# Editing a minibinder against an Erwiniaceae fimbrial protein

Target, a fimbrial protein from Erwiniaceae: MSNGTITFSADIIRESMSIPVIRRAIESIDPGPSGNIHVDMGAVSESQLSGIGNAVRPVMFEMRFDNYDASKVRVNFEGISSEFISGALESTNPAVAVRLYDAYGNILPINTPREYPLYPGVNVIRFISSLVVTGDKVCAGSLKASASYTLSYA

Starting binder: MEDEDERVQFLVDLLLQYLIEHGDDVEVDVDEIKRLAKEVLKSEKSSSIEDIVERVYDRYIEYKRARQ

This is the structural model for those sequences.
Amino acid sequence: MSNGTITFSADIIRESMSIPVIRRAIESIDPGPSGNIHVDMGAVSESQLSGIGNAVRPVMFEMRFDNYDASKVRVNFEGISSEFISGALESTNPAVAVRLYDAYGNILPINTPREYPLYPGVNVIRFISSLVVTGDKVCAGSLKASASYTLSYA
Amino acid sequence: MEDEDERVQFLVDLLLQYLIEHGDDVEVDVDEIKRLAKEVLKSEKSSSIEDIVERVYDRYIEYKRARQ
């Protein structure tokens, strides 16, 4: 069993004269003994964060499992759920949460364990995070959201 | 109900990131990307997002070439 912390960060900016910033794709994360993962979601404009329930700024991240003697891994992202959109991870911005997805785009509620097969050699399990609007008044500024993750091998 | 719209916007954002990474076109037809994403999602429900994005990208590039 392995535990760690995953932190998501973003900068919410006022967009009137700025060029859209699009983050390059996939960050590869190897969960080691210290297990700290940081997903930088980059800058996103206030104007993109309108409409409760809208999700924007998807970022892929992955976990790599190299030569584990196990046939599956149980992954659980644990954190404080948004009061406004259940299963989304609460952030430091009261009008924005972080929503997780599996590699197929299905919503992955936090605090809900999932199992993934492991095969001999290197295994890569991919996830997607996005910012989801939970309130009408989105303020500019830095945003952080933190969760724990738990890995159990069988 | 809104899962498909969210997934379409998600794919559009990912595809835009992909197109910018490859550096080809400053004039992106977002409406066509959304349309292609919806079509691919209906036919490829068991595919990963990476596979879907690749498929939409290929079809979008063919669309752009046909309009040149």

All structures and effects on binding described here are computed predictions, not measurements.

## Asparagine in place of Met1 and Arg67

Problem: The starting binder has no reliable placement on the target, so its contacts are unknown. Does this pair of edits make predicted binding stronger, weaker or unchanged?

Solution: Weaker. The placement remains uncertain and offers no explanation.

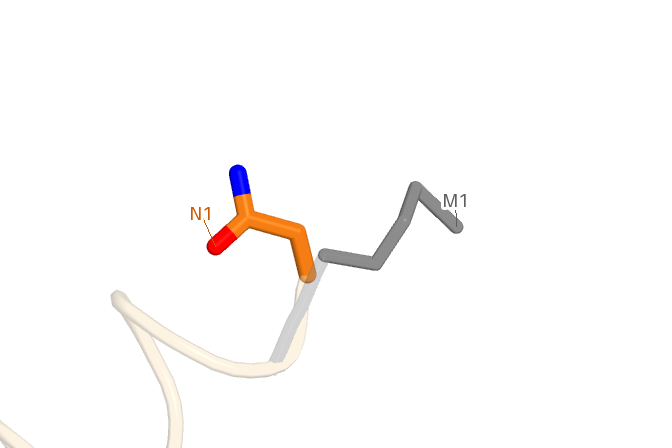
Asparagine (orange) in place of binder Met1 (gray), overlaid, with no target residue (otherwise blue) near enough to draw. Dashes in these pictures mark polar contacts in a single prediction; the text goes by what most predictions agree on, which may be fewer bonds.

## Proline in place of Ser48

Problem: Does proline in this binder loop weaken or strengthen the modelled grip?

Solution: It weakens it, with no dependable contacts to say why.

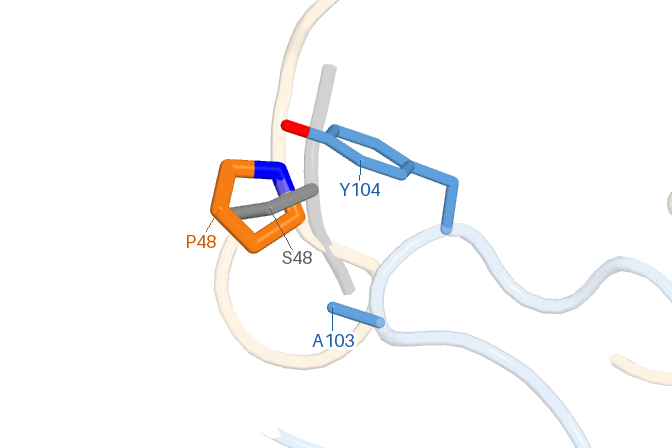
Proline in place of Ser48, beside target Ala103 and Tyr104.

## Asparagine in place of Met1

Problem: Is a design with this edit alone expected to bind worse?

Solution: Yes, worse, again without a settled placement.

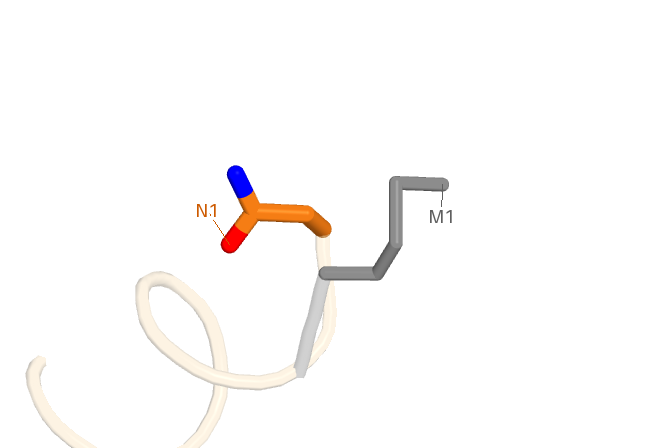
Asparagine in place of Met1, overlaid.

## Leucine in place of Glu2, proline in place of Ser48

Problem: Which bin fits the prediction for these binder loop edits: stronger, weaker or no change?

Solution: No real change. Leucine may offset the cost of proline alone, but the contacts remain unknown.

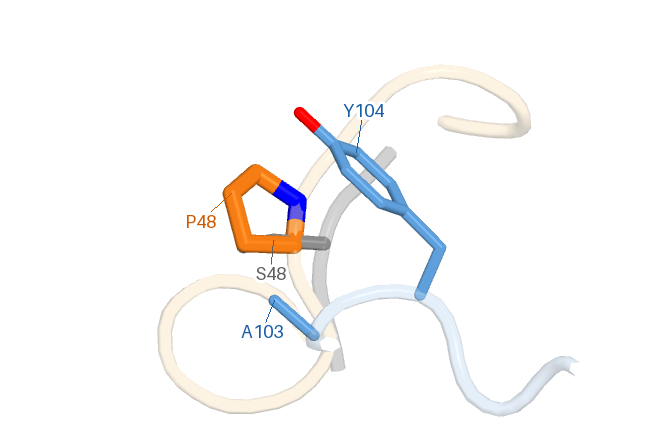
Proline in place of Ser48, near target Ala103 and Tyr104.

## Lysine in place of Ser46

Problem: Does adding this positive charge to the binder's loop loosen or tighten the predicted grip?

Solution: It loosens it, for no visible reason. The starting binder remains the working design.

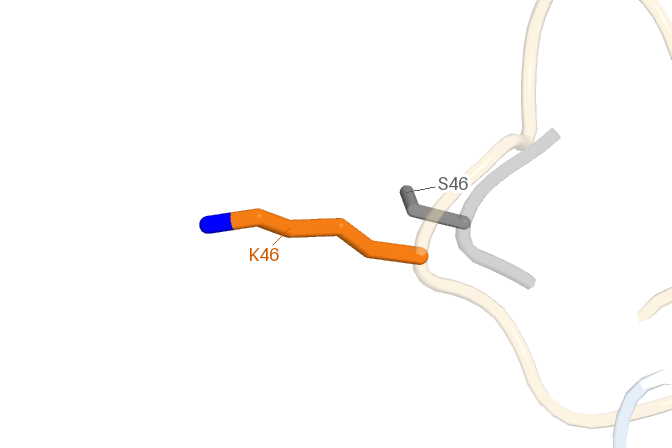
Lysine in place of Ser46, with no target residue nearby.

## Methionine in place of Phe10, glutamate in place of Asp13

Problem: Both positions lie in the binder's first helix, with unknown partners. Is this design expected to bind worse?

Solution: No, far better, and it becomes the working design. The binder now has a definite placement. Met10 rests against target Pro58, Tyr101 and Ile128, while Glu13 touches target Pro58 and hydrogen-bonds to the backbone of target Arg57. Flexible methionine may fit this hydrophobic patch better than a rigid ring, and glutamate reaches farther than aspartate, but neither edit can be credited alone.

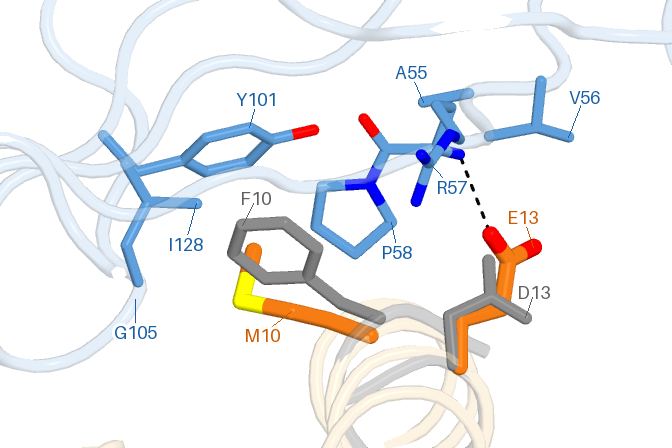
Methionine and glutamate in place of Phe10 and Asp13, with target Arg57, Pro58, Tyr101 and Ile128.

## Asparagine in place of Met1, arginine in place of Lys34

Problem: Neither the binder's Met1 nor its second-helix Lys34 touches the target consistently. Is predicted binding stronger, weaker or unchanged?

Solution: Stronger, and both edits are kept. Neither new residue makes a lasting contact, though binder Arg7 gains a hydrogen bond to the backbone of target Gly105. The benefit may be indirect.

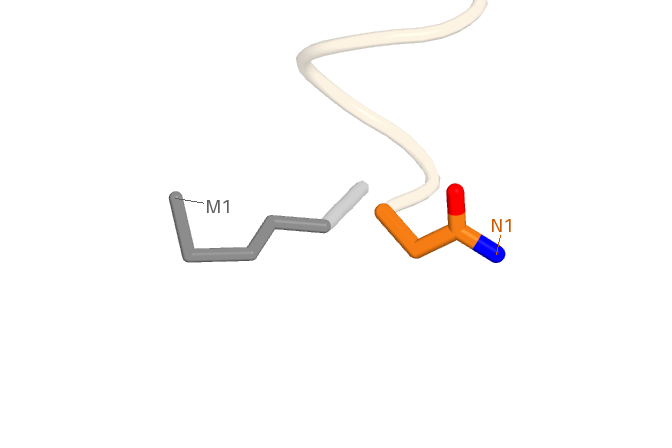
Asparagine in place of Met1, with no target residue nearby.

## Leucine in place of Glu2

Problem: Binder Glu2 has no regular partner on the target. Does leucine weaken or strengthen the modelled grip?

Solution: It strengthens it and joins the working design. Leu2 lies against target Tyr101 and Ile107, and binder Asn1 hydrogen-bonds to the latter's backbone. Covering this hydrophobic surface probably outweighs binder Glu6 losing its salt bridge to target Arg99 and its contacts with target Tyr101.

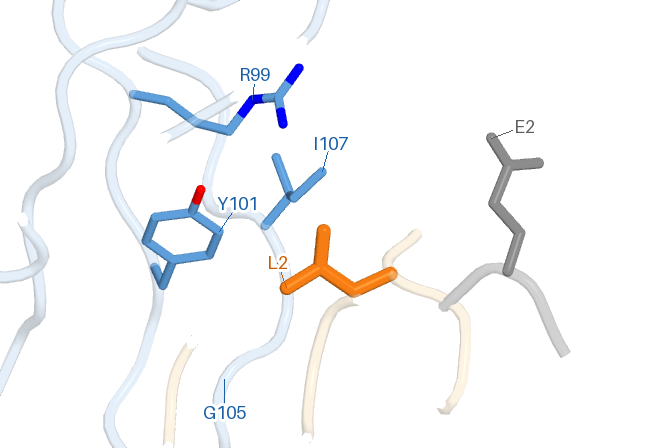
Leucine in place of Glu2, overlaid, with target Arg99, Tyr101 and Ile107.

## Proline in place of Ser48, revisited

Problem: Binder Ser48 now leans on target Tyr104. Is the proline design expected to bind worse?

Solution: No, about equally, and it is not kept. Proline preserves the contact, so its ring seems to suit this loop.

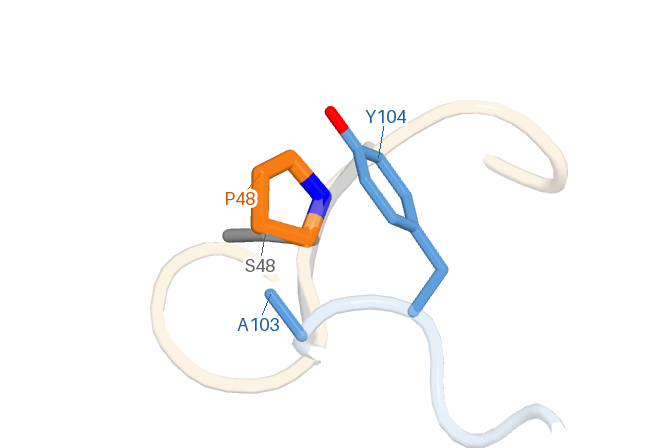
Proline in place of Ser48, with target Ala103 and Tyr104.

## Serine in place of Ile49

Problem: Ile49, in the binder's third helix, nestles among target Met60, Ala103, Tyr104, Gly105 and Ile128. Is serine's predicted binding stronger, weaker or unchanged?

Solution: Much weaker. Serine keeps a backbone hydrogen bond to target Ala103 and adds one from its side chain, but the hydrophobic packing disappears, which is the likely cause. Binder Asn1, Leu2 and Arg7 also lose contacts.

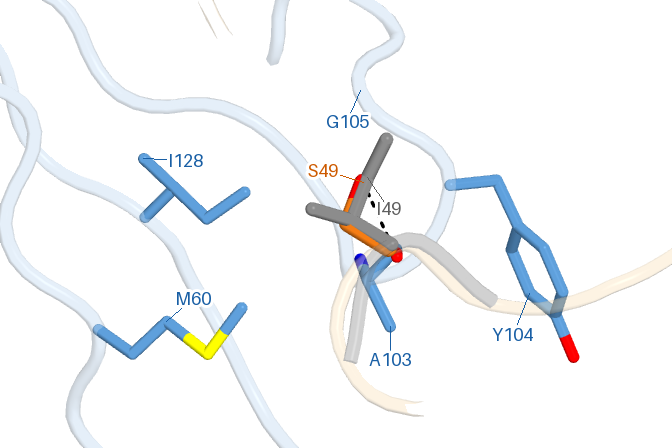
Serine in place of Ile49, with target Met60, Ala103, Tyr104 and Ile128.

## Proline in place of Ser48, valine in place of Ile49

Problem: Both old residues touch target Tyr104. Do these edits weaken or strengthen the predicted grip?

Solution: Neither, so the working design stands. Proline still meets target Tyr104, and valine loses only target Gly105, suggesting that a smaller branched hydrophobic residue suffices.

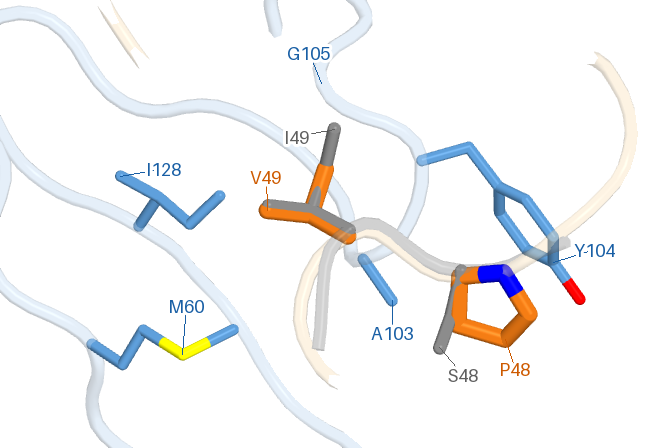
Proline and valine in place of Ser48 and Ile49, with target Met60, Tyr104 and Ile128.

## Arginine in place of Lys38, tyrosine in place of Glu50

Problem: In the binder, second-helix Lys38 makes no lasting contact, while third-helix Glu50 touches target Met60 and forms a salt bridge with target Arg126. Is binding expected to worsen?

Solution: No, it is about equal, and neither edit is kept. Tyrosine lies against both partners, perhaps compensating for the salt bridge. Binder Ser48 gains target Ala103, while binder Leu2 and Ile49 lose target Ile107 and Met60, respectively.

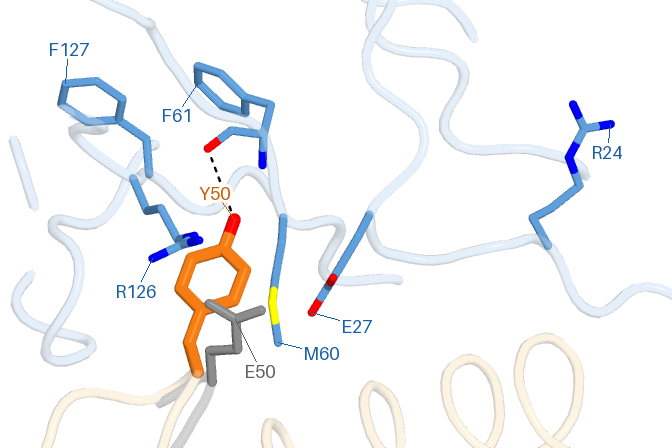
Tyrosine in place of Glu50, with target Met60 and Arg126.

## Leucine in place of Ser47, valine in place of Ile49

Problem: The binder's loop residue Ser47 grazes target Tyr104, which binder Ile49 also contacts. Is predicted binding stronger, weaker or unchanged?

Solution: Essentially unchanged, so the working design stays. Leucine likewise only brushes the ring, probably burying little surface, and valine retains most of isoleucine's contacts.

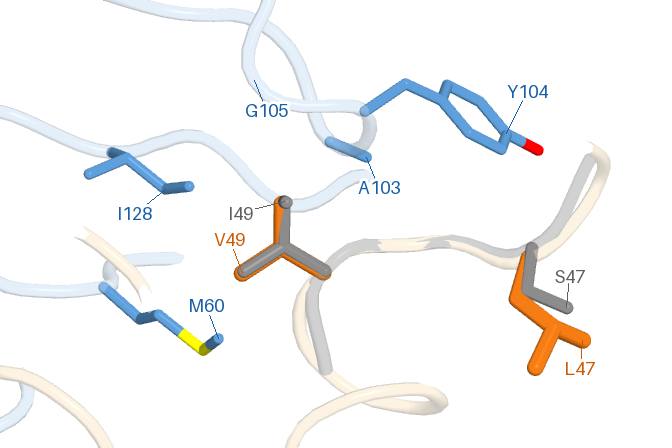
Leucine and valine in place of Ser47 and Ile49, with target Met60, Tyr104 and Ile128.

## Valine in place of Ile49, tyrosine in place of Glu50

Problem: Both old residues contact target Met60. Does this pair loosen or tighten the modelled grip?

Solution: Neither appreciably, and it is set aside. Valine loses target Met60 and Gly105, while tyrosine covers target Ile26, Met60 and Arg126 without a salt bridge. Gains and losses may cancel.

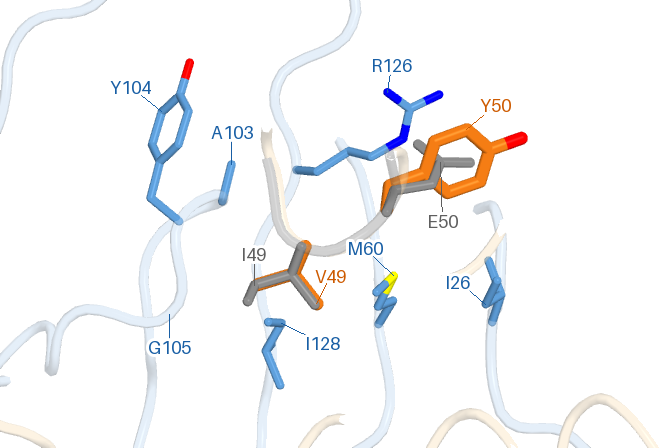
Valine and tyrosine in place of Ile49 and Glu50, with target Ile26, Met60, Tyr104 and Arg126.

## Valine in place of Leu14, tyrosine in place of Leu16

Problem: In the binder's first helix, Leu14 touches target Pro58, while Leu16 has no consistent target partner. Is this design expected to bind worse?

Solution: Yes, far worse. Neither new residue holds a contact. Valine may be too short or suit the helix poorly, but tyrosine could share the blame.

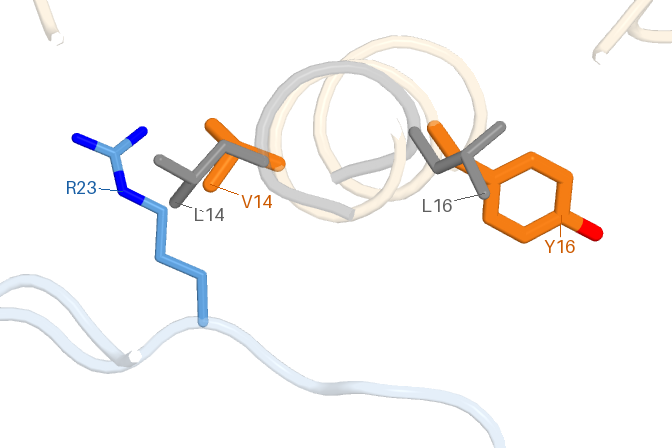
Valine and tyrosine in place of Leu14 and Leu16, overlaid, with target Arg23.

## Glutamate in place of Arg7, histidine in place of Tyr18

Problem: In the same helix, Arg7 hydrogen-bonds to target Asn106 and the backbone of target Tyr104 and Gly105, while Tyr18 makes no lasting contact. Is predicted binding stronger, weaker or unchanged?

Solution: Much weaker. Glu7 only skims target Tyr104, the binder shifts, and its Asn1 loses the bond to target Ile107. Glutamate's inability to donate arginine's hydrogen bonds is a plausible cause, though histidine may contribute.

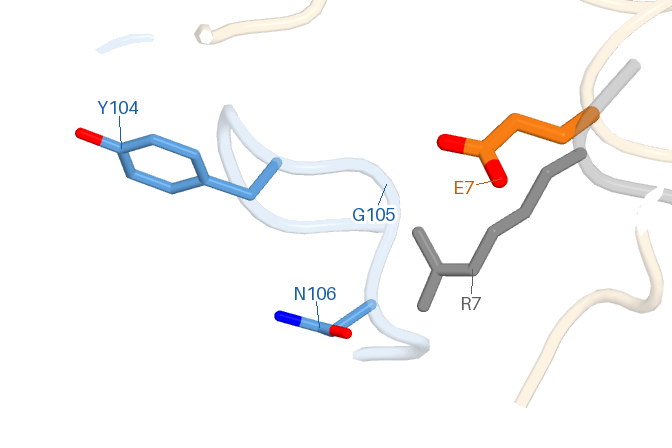
Glutamate in place of Arg7, with target Tyr104, Gly105 and Asn106.

## Methionine in place of Glu13

Problem: Binder Glu13 bonds to the backbone of target Arg57 and touches target Pro58. Does methionine weaken or strengthen the predicted grip?

Solution: It weakens it greatly. Methionine lies against target Val56 and Pro58, but this apparently cannot replace the lost hydrogen bond.

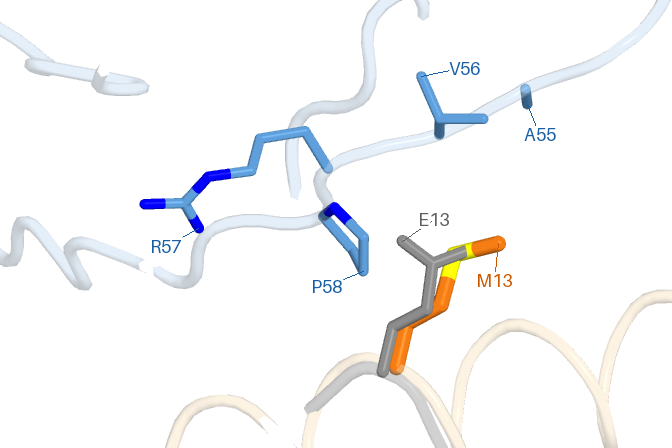
Methionine in place of Glu13, with target Val56, Arg57 and Pro58.

## Alanine in place of Ser48

Problem: Binder Ser48 rests on target Tyr104. Is the alanine design expected to bind worse?

Solution: Yes, far worse. That contact vanishes and the binder shifts, gaining some first-helix packing but losing its hydrogen bonds to target Arg57 and Ile107. Proline also lacks a hydroxyl yet is tolerated in this working design, so loop shape is the likelier cause.

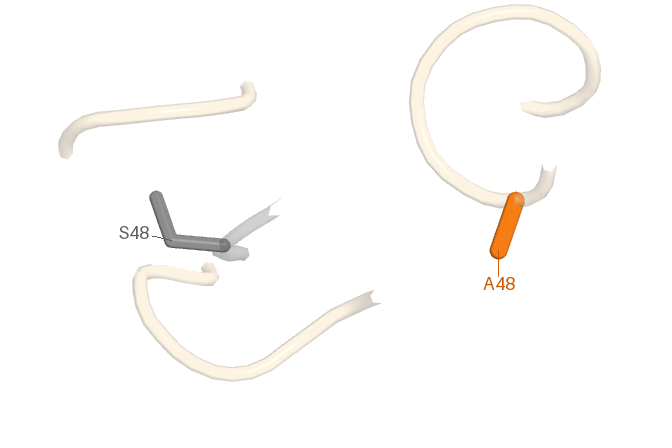
Alanine in place of Ser48, overlaid, with no target residue nearby.

## What this target wants from a binder

The best design carries Asn1, Leu2, Met10, Glu13 and Arg34, and is predicted to bind far better than the start.

Its sequence: NLDEDERVQMLVELLLQYLIEHGDDVEVDVDEIRRLAKEVLKSEKSSSIEDIVERVYDRYIEYKRARQ

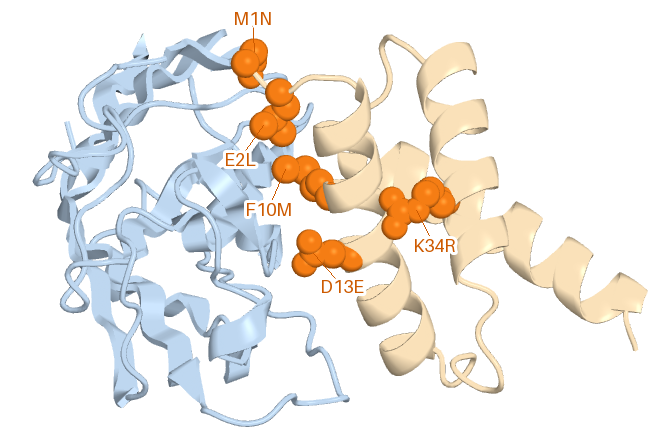
The whole complex, with the target pale blue, the binder pale orange and edited side chains as orange spheres.

The predictions favor hydrophobic side chains at binder positions 2, 10 and 49: leucine against target Tyr101 and Ile107, methionine among target Pro58, Tyr101 and Ile128, and isoleucine or valine beside target Tyr104 and Ile128. Binder Leu14 probably helps by covering target Pro58.

They also favor polar side chains that reach the target's loop backbone, most clearly binder Glu13 at target Arg57 and probably binder Arg7 at target Tyr104 and Gly105. Binder Asn1 and Gln17 make similar bonds to target Ile107 and Pro58. In this arrangement, binder position 48 accepts serine or proline, and position 50 glutamate or tyrosine.

The predictions disfavor serine at binder position 49, methionine at 13 and alanine at 48, as well as valine at 14 paired with tyrosine at 16, and glutamate at 7 paired with histidine at 18.